The target is bacterial segregation/condensation protein A: MPAIDEPSLPEEFSDLQPYLEWALEPERARTEMRVASSMVEIRDFYDTVQPRLEAMIRYLEDFRDDPMPAPAHRLYLISLSLVEVANLVELYKRREVFEGCDPLRYASDQ

The starting binder is a nanobody (VHH): EVQLVESGGGVVQPGGSLRLSCAASGFTFSSYTMYWYRQAAGIERELIAAIAPNGSTEYVDSVKGRFTISRDNSENTMYLQMNSLRAEDTGLYYCARARTRYDYSSGSVKRYFSWGQGTLVTVSS

Co-folded model of the target and the binder:
């Protein structure tokens, strides 16, 4: 098809295309994305992306610094969003073992 | 243009079953978490089930074990299998897509829902 309306990721990471809305440049936007997202959306993001993180890091090592191609840069931004949500997801796991924080309260304290 | 069209509603006796469908178009269906909501008379819409792109599901307690949400990405269709129906399940059932995106003009993240027109489920003897 001739028209491509969506931004892309490197082909090796095409399975992560559903998460392109997490590829946000400002750090504040990544925090706001976490706060605005439902827990099912956050778990979906984390559980899908976290297993790919090692491959993402190795892929991105081949780029020295700027300019990084746009698809690779979006992949990098997704990795930053993963870090943004990691504490929340890990806190939920510890809450099942210990009395933990209120997830909504913890999300808003960032 | 995003379109969501629900179908499969009808009249059924308590203990009966219905299967709802939501046909989606105008967006990359497989990339979005999809939701079922229901609305009884005089009450705001309530979330009843969600299904993420990776297939993860969530349900409100009142429907757990009775309702099953599923999706067929090749057909751009989401389903709700409703078993052991009760009178309190009566209402309009809507499918919805949530989209969360950064709004450059406000400098903040915005959450948008797209809704279908709803399909009526009536559980009565």
């Amino acid at each position: 098809m001739p028209a491509i309306d969506e931004p892309s990721l490197p082909e090796e990471f095409s399975d992560l295309q559903p998460y392109l809305e997490w590829a946000l440049e400002p750090e504040r936007a990544r925090t706001e994305m976490r706060v605005a997202s439902s827990m099912v959306e956050i778990r979906d993001f984390y559980d899908t992306v976290q297993p790919r993180l090692e491959a993402m890091i190795r892929y991105l090592e081949d780029f020295r610094d700027d300019p990084m191609p746009a698809p690779a840069h979006r992949l990098y931004l997704i990795s930053l969003s993963l870090v943004e949500v990691a504490n929340l997801v890990e806190l939920y796991k510890r809450r099942e073992v210990f009395e933990g924080c209120d997830p909504l309260r913890y999300a808003s304290d960032q | 243009e995003v379109q969501l069209v629900e179908s499969g509603g009808g009249v059924v006796q308590p203990g009966g079953s219905l299967r709802l469908s939501c046909a989606a178009s105008g967006f990359t269906f497989s990339s979005y978490t999809m939701y079922w909501y229901r609305q009884a008379a005089g009450i705001e819409r309530e979330l009843i089930a969600a299904i993420a792109p990776n297939g993860s599901t969530e349900y409100v307690d009142s429907v757990k074990g009775r309702f099953t949400i599923s999706r067929d990405n090749s057909e751009n269709t989401m389903y709700l299998q409703m078993n052991s129906l009760r009178a309190e399940d009566t209402g309009l059932y809507y499918c919805a897509r949530a989209r969360t995106r950064y709004d450059y003009s406000s400098g903040s993240v915005k959450r948008y829902f797209s809704w279908g027109q709803g399909t009526l489920v009536t559980v009565s003897s």

The site is a largely helical surface of the target, where the acidic residues E21, E32, E41 and D44 lie among nonpolar ones such as P18, A29, M33 and V40. The nanobody meets it with all three CDR loops. Residues are numbered sequentially along each chain, not by an antibody scheme.

All structures are predicted, and every binding outcome is inferred from them rather than measured. Each variant makes one replacement in the parent sequence, meaning the best design up to that point, and is compared with it.

## R111K

Binder R111, in CDR3, forms a salt bridge with target E41. Replacing it with lysine is expected to reduce affinity. The variant has no reliably modelled binding mode. Since lysine keeps the charge, the reach or hydrogen-bonding geometry of arginine probably matters too. R111 stays.

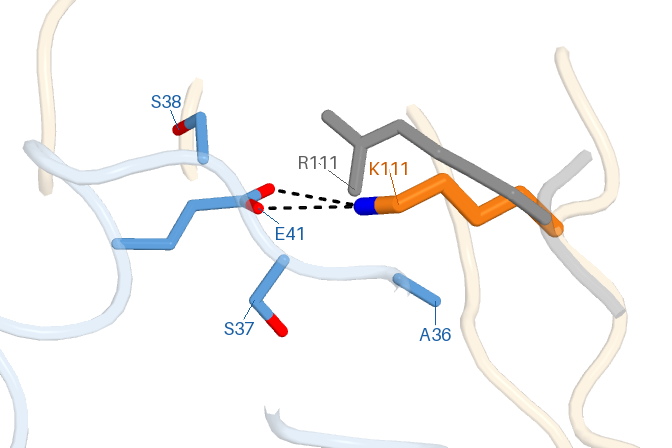
R111K beside target S37, S38 and E41, with the old side chain in gray, the new one in orange and target residues in blue. Dashes in these pictures mark polar contacts in a single prediction; only those that persist from model to model count as bonds in the text.

## R111T

This variant exchanges the same arginine, the partner of target E41, for a short, neutral threonine. It is predicted to bind more weakly. T111 makes no consistent target contact, binder T33 loses its packing against target E41, and binder V109 loses its backbone hydrogen bond to target E32. New contacts, from binder E58 to target P103 and L104 and from binder T100 to target A36, apparently do not compensate. The parent sequence stands.

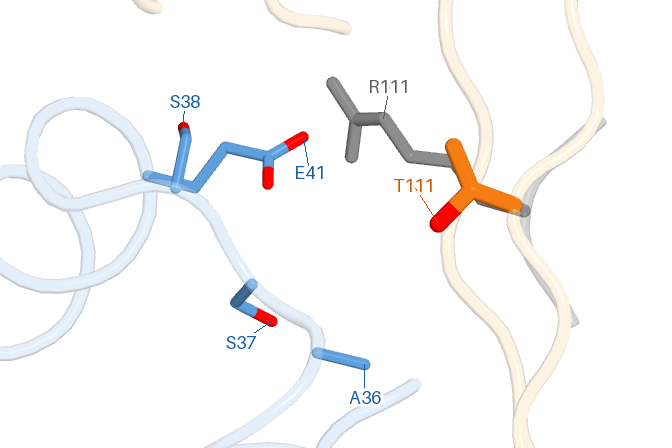
R111T with target A36, S37, S38 and E41.

## Y102I

Binder Y102, in CDR3, rests against target A29. With isoleucine there, predicted binding is greatly reduced, so tyrosine is retained. No dependable complex emerges, but a compact, branched side chain may be unable to cover the surface that a flat ring does.

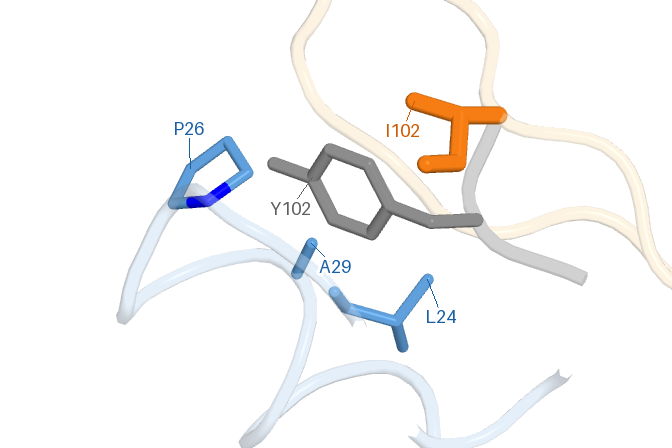
Y102I near target L24, P26 and A29.

## V109R

In CDR3, binder V109 lies against target E32 and makes a backbone hydrogen bond to it. An arginine replacement is expected to hurt badly and is not kept. The variant cannot be placed on the target with confidence. Although its charge complements target E32, arginine may be too large to let the backbone approach closely.

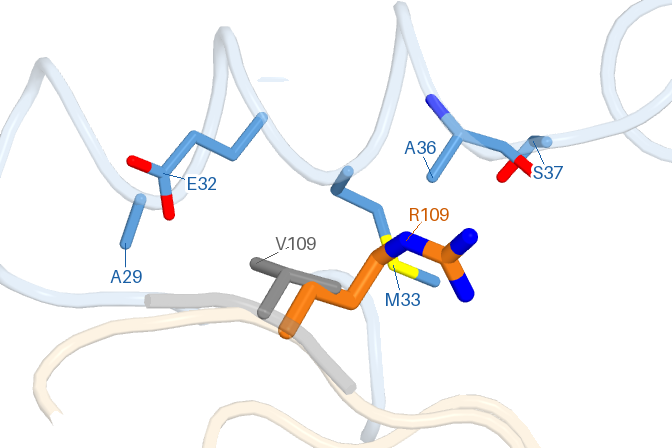
V109R with target A29, E32, M33 and A36.

## N54D

Binder N54, in CDR2, sits against target D44 and hydrogen bonds to it through both backbone and side chain. Aspartate at this position is expected to reduce affinity. The resulting contacts are uncertain, but the replacement removes a hydrogen-bond donor and probably brings two negative charges together. N54 remains.

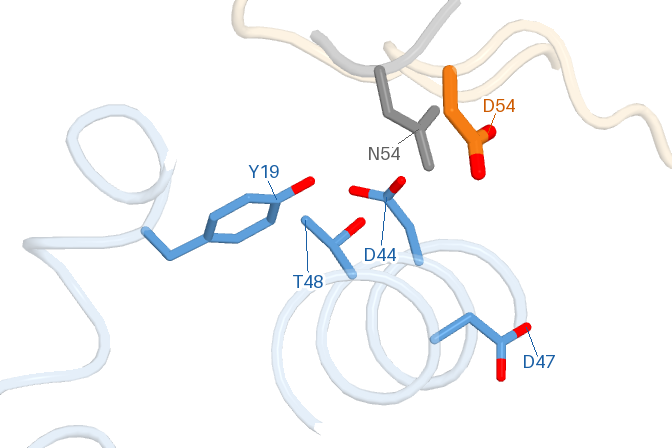
N54D among target Y19, D44, D47 and T48.

## Y102V

Valine takes the place of the CDR3 tyrosine that contacts target A29. The variant is predicted to bind more weakly and is set aside. It gives no trustworthy bound structure. As with isoleucine, loss of the ring is a plausible cause, though the contacts do not explain why valine costs less.

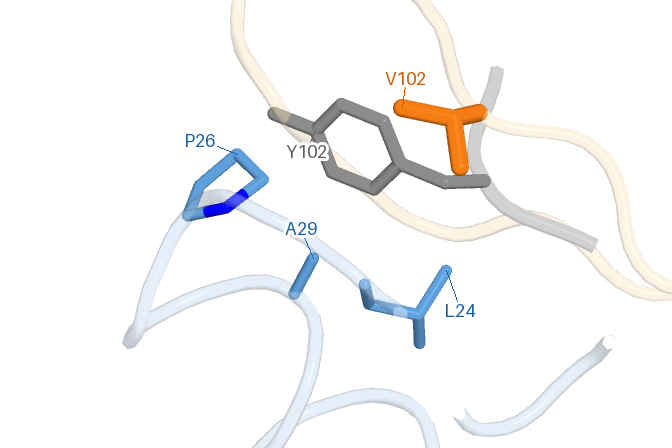
Y102V beside target L24, P26 and A29.

## S31T

Binder S31, in CDR1, touches target P18, and threonine adds a methyl group to it. Predicted binding is essentially unchanged. T31 still meets target P18, while binder E58 now lies near the like-charged target E96. The methyl seems to find little extra surface, and the parent sequence keeps serine.

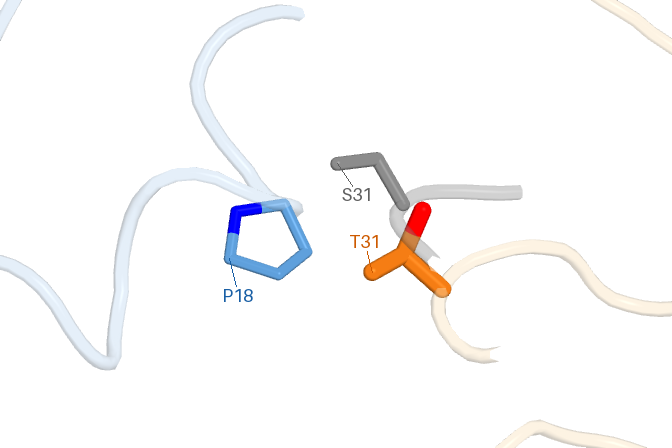
S31T next to target P18.

## A52H

Binder A52, in CDR2, fits against target D44. Histidine here is expected to reduce affinity sharply, so alanine stays. No clear binding arrangement is predicted. A space that suits a methyl group probably cannot hold an imidazole ring.

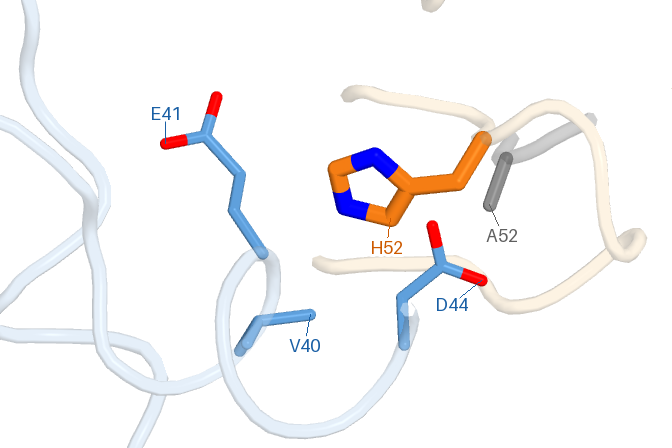
A52H with target V40, E41 and D44.

## T100D

Binder T100, in CDR3, leans on target M33. The aspartate variant is predicted to bind far more weakly and is dropped. Its position on the target is unresolved. A carboxylate would likely pay a price for shedding water beside methionine, and might also be repelled by target E21 and E41.

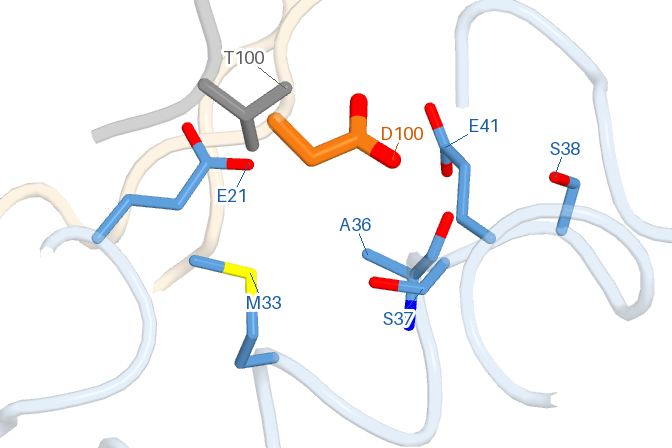
T100D near target E21, M33, A36 and E41.

## V109Y

Tyrosine replaces the CDR3 valine that engages target E32 through packing and a backbone hydrogen bond. Predicted binding is strongly reduced. There is no reliable complex to inspect, but the similar result for two large, chemically different residues, arginine and tyrosine, suggests limited room. V109 is retained.

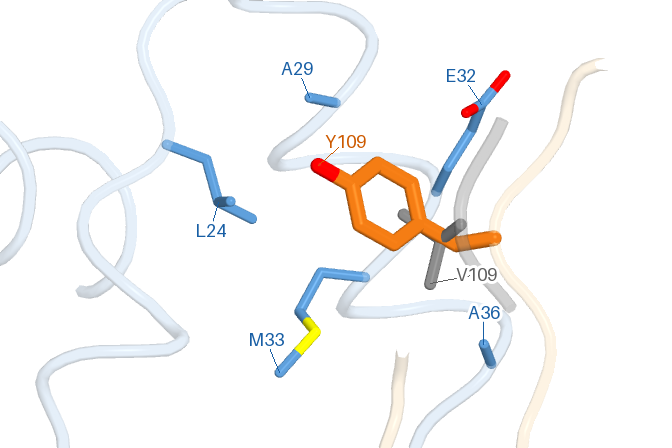
V109Y with target L24, A29, E32 and M33.

## R99H

Binder R99, in CDR3, forms a salt bridge with target E21. Replacing it with histidine is expected to enhance affinity. H99 rests against target E21 without the salt bridge, a change that does not by itself explain the gain. One possibility is that a compact ring fits better and gives up less freedom of motion than a long arginine. R99H joins the parent sequence.

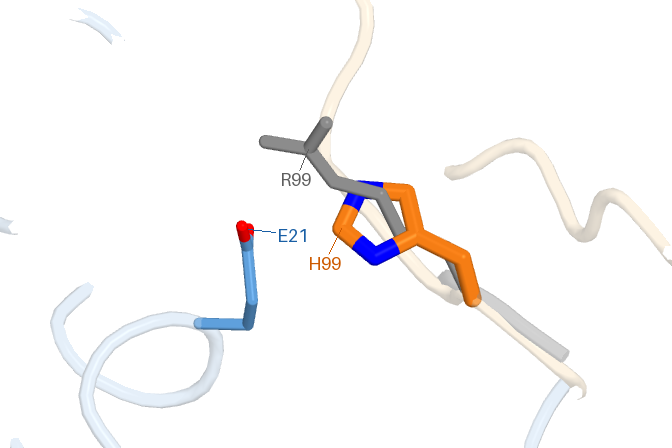
R99H beside target E21.

## R111L

In the parent sequence carrying H99, leucine replaces the CDR3 arginine that pairs with target E41. This is expected to hurt severely and is not adopted. No convincing bound arrangement is found. Leucine offers the glutamate neither charge nor side-chain hydrogen bonds, and together with the lysine and threonine variants it suggests a specific need for arginine.

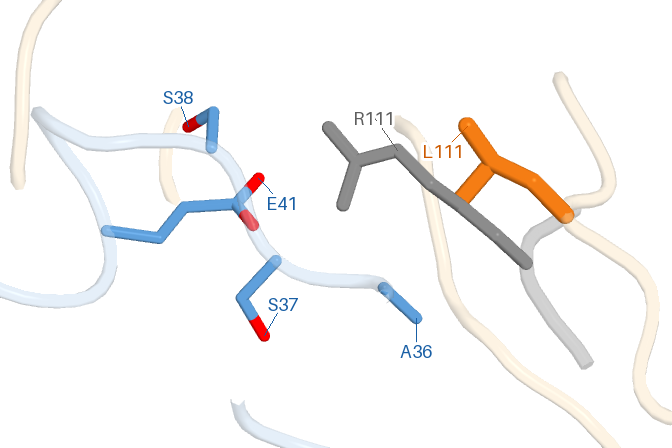
R111L, laid onto the pose of the parent sequence, with target A36, S37, S38 and E41.

## T100Y

Binder T100, the CDR3 contact for target M33, becomes tyrosine. Predicted binding is reduced. Y100 itself touches more of the target, lying against M33, A36 and S37 and hydrogen bonding to E41, and binder R111 gains a contact with target A36.

Elsewhere, however, binder E58 loses a salt bridge with target R43, binder Y102 leaves target L24, and binder V109 loses its backbone hydrogen bond to target E32. The ring seems to gain its contacts by displacing other parts of the interface. Threonine, both small and uncharged, stays.

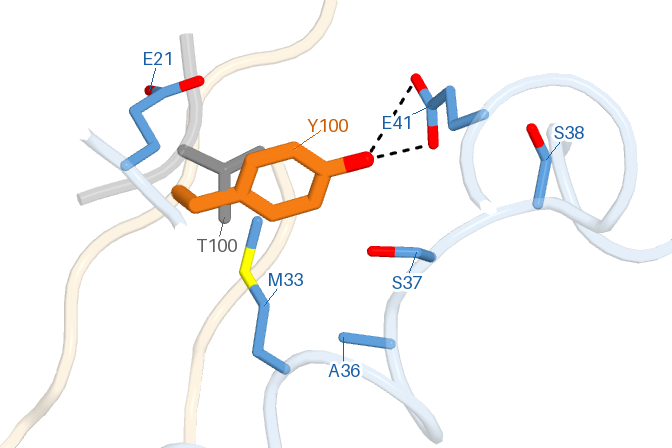
T100Y among target M33, A36, S37 and E41.

## A50L

Binder A50, in CDR2, only grazes target V40. With leucine in its place, the nanobody is predicted to bind much more weakly, and alanine is kept. The complex is too uncertain to show why. Light contact need not mean spare room, and leucine may crowd either the target or neighbouring binder residues.

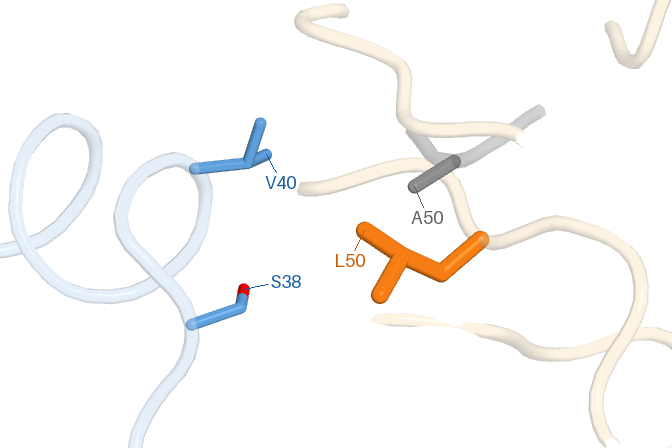
A50L near target S38 and V40.

## S108R

Binder S108, in CDR3, makes marginal contact with target E32. An arginine replacement leaves predicted binding about the same. R108 ends up near target R28, another positive charge, and forms no salt bridge with target E32. The position may be exposed enough to tolerate a long side chain without benefiting from it. The replacement is not carried forward.

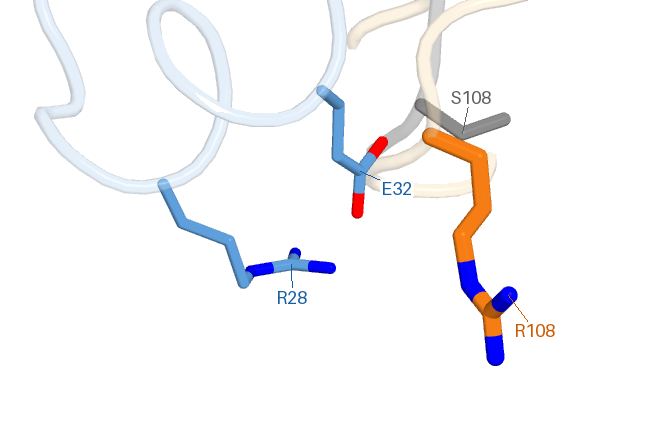
S108R with target R28 and E32.

## R101F

Binder R101, in CDR3, brushes target E21 and M33. Phenylalanine here is expected to help. F101 touches the same residues just as lightly, so the contacts do not account for the improvement. The ring might instead favor the bound shape of the loop. R101F is carried forward alongside R99H.

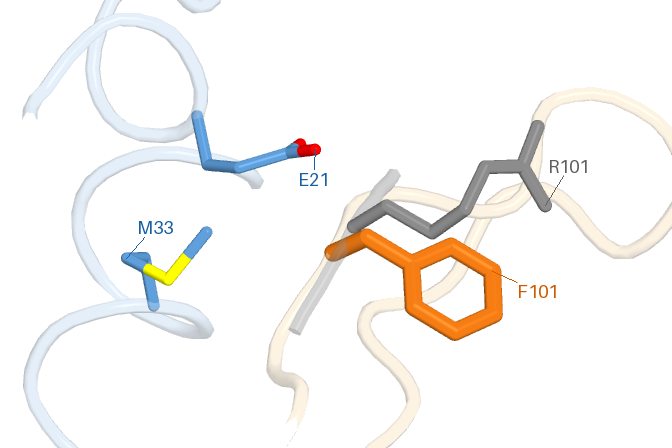
R101F beside target E21 and M33.

## S31Y

Tyrosine replaces the CDR1 serine that touches target P18. The variant is predicted to bind more tightly. Y31 lies against both Q17 and P18 of the target. Elsewhere, binder H99 gains a hydrogen bond to target E21, while binder N54 loses one to target T48. The ring probably reaches surface that serine and threonine cannot, and the new hydrogen bond may contribute. S31Y is kept.

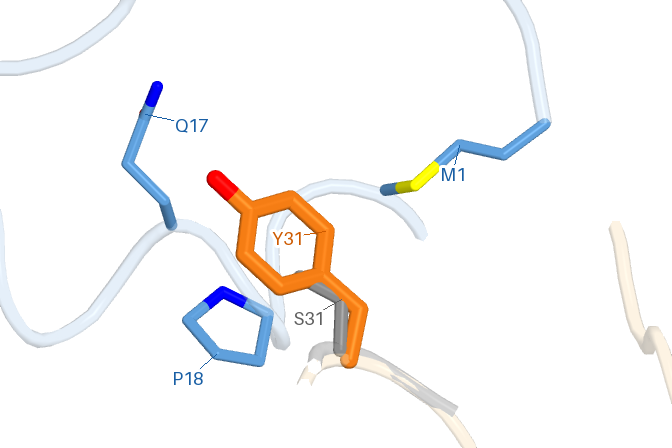
S31Y with target M1, Q17 and P18.

## The resulting design

The best design combines S31Y, R99H and R101F and is predicted to bind far more tightly than the start, with a confidently modelled interface.

Its sequence is: EVQLVESGGGVVQPGGSLRLSCAASGFTFSYYTMYWYRQAAGIERELIAAIAPNGSTEYVDSVKGRFTISRDNSENTMYLQMNSLRAEDTGLYYCARAHTFYDYSSGSVKRYFSWGQGTLVTVSS

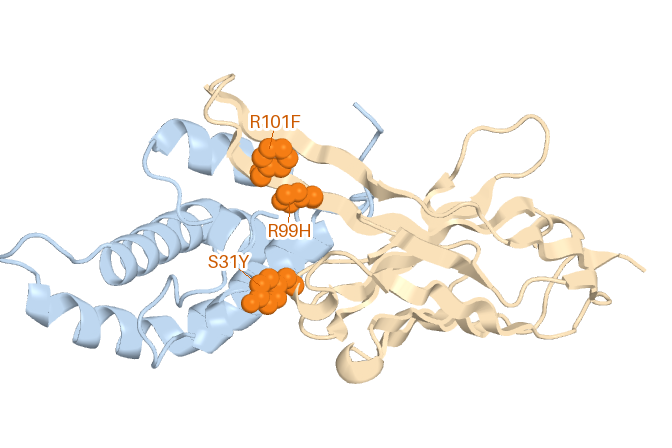
The whole final complex, with the target in pale blue, the binder in pale orange and the side chains that differ from the start as orange spheres.

## What this target wants from a binder

The predictions favor a well-fitted polar partner for each of the target's main acidic residues. Target E41 takes a salt bridge from binder R111, packing from binder T33 and a hydrogen bond from binder Y35, which also bonds to target S38. Target D44 is held by binder N54 and A52, target E32 by a backbone hydrogen bond with binder V109, and target E21 by binder H99. Positive charge alone is a poor guide: arginine is preferred at binder position 111, makes little difference at 108, is strongly disfavored at 109, and ranks below histidine at 99 and phenylalanine at 101.

Around these polar contacts, the predictions favor aromatic side chains at binder positions 31, 101 and 102. Y31 covers target Q17 and P18, Y102 covers target L24 and A29, and F101 helps for reasons that remain unclear. The modelled interface also includes binder E58 with target V40, R43 and P103, binder L47 with target L104, binder P53 with target D44, and binder Y112 with target Q110. No variant tests these binder positions, or T33 and Y35.

Modest size is favored at binder A50, A52, T100 and V109. The predictions argue against adding bulk there, even when the larger residue makes more contacts of its own. They also argue against aspartate at binder positions 54 and 100, exchanging the ring of Y102 for a branched aliphatic side chain, and replacing R111, even with lysine.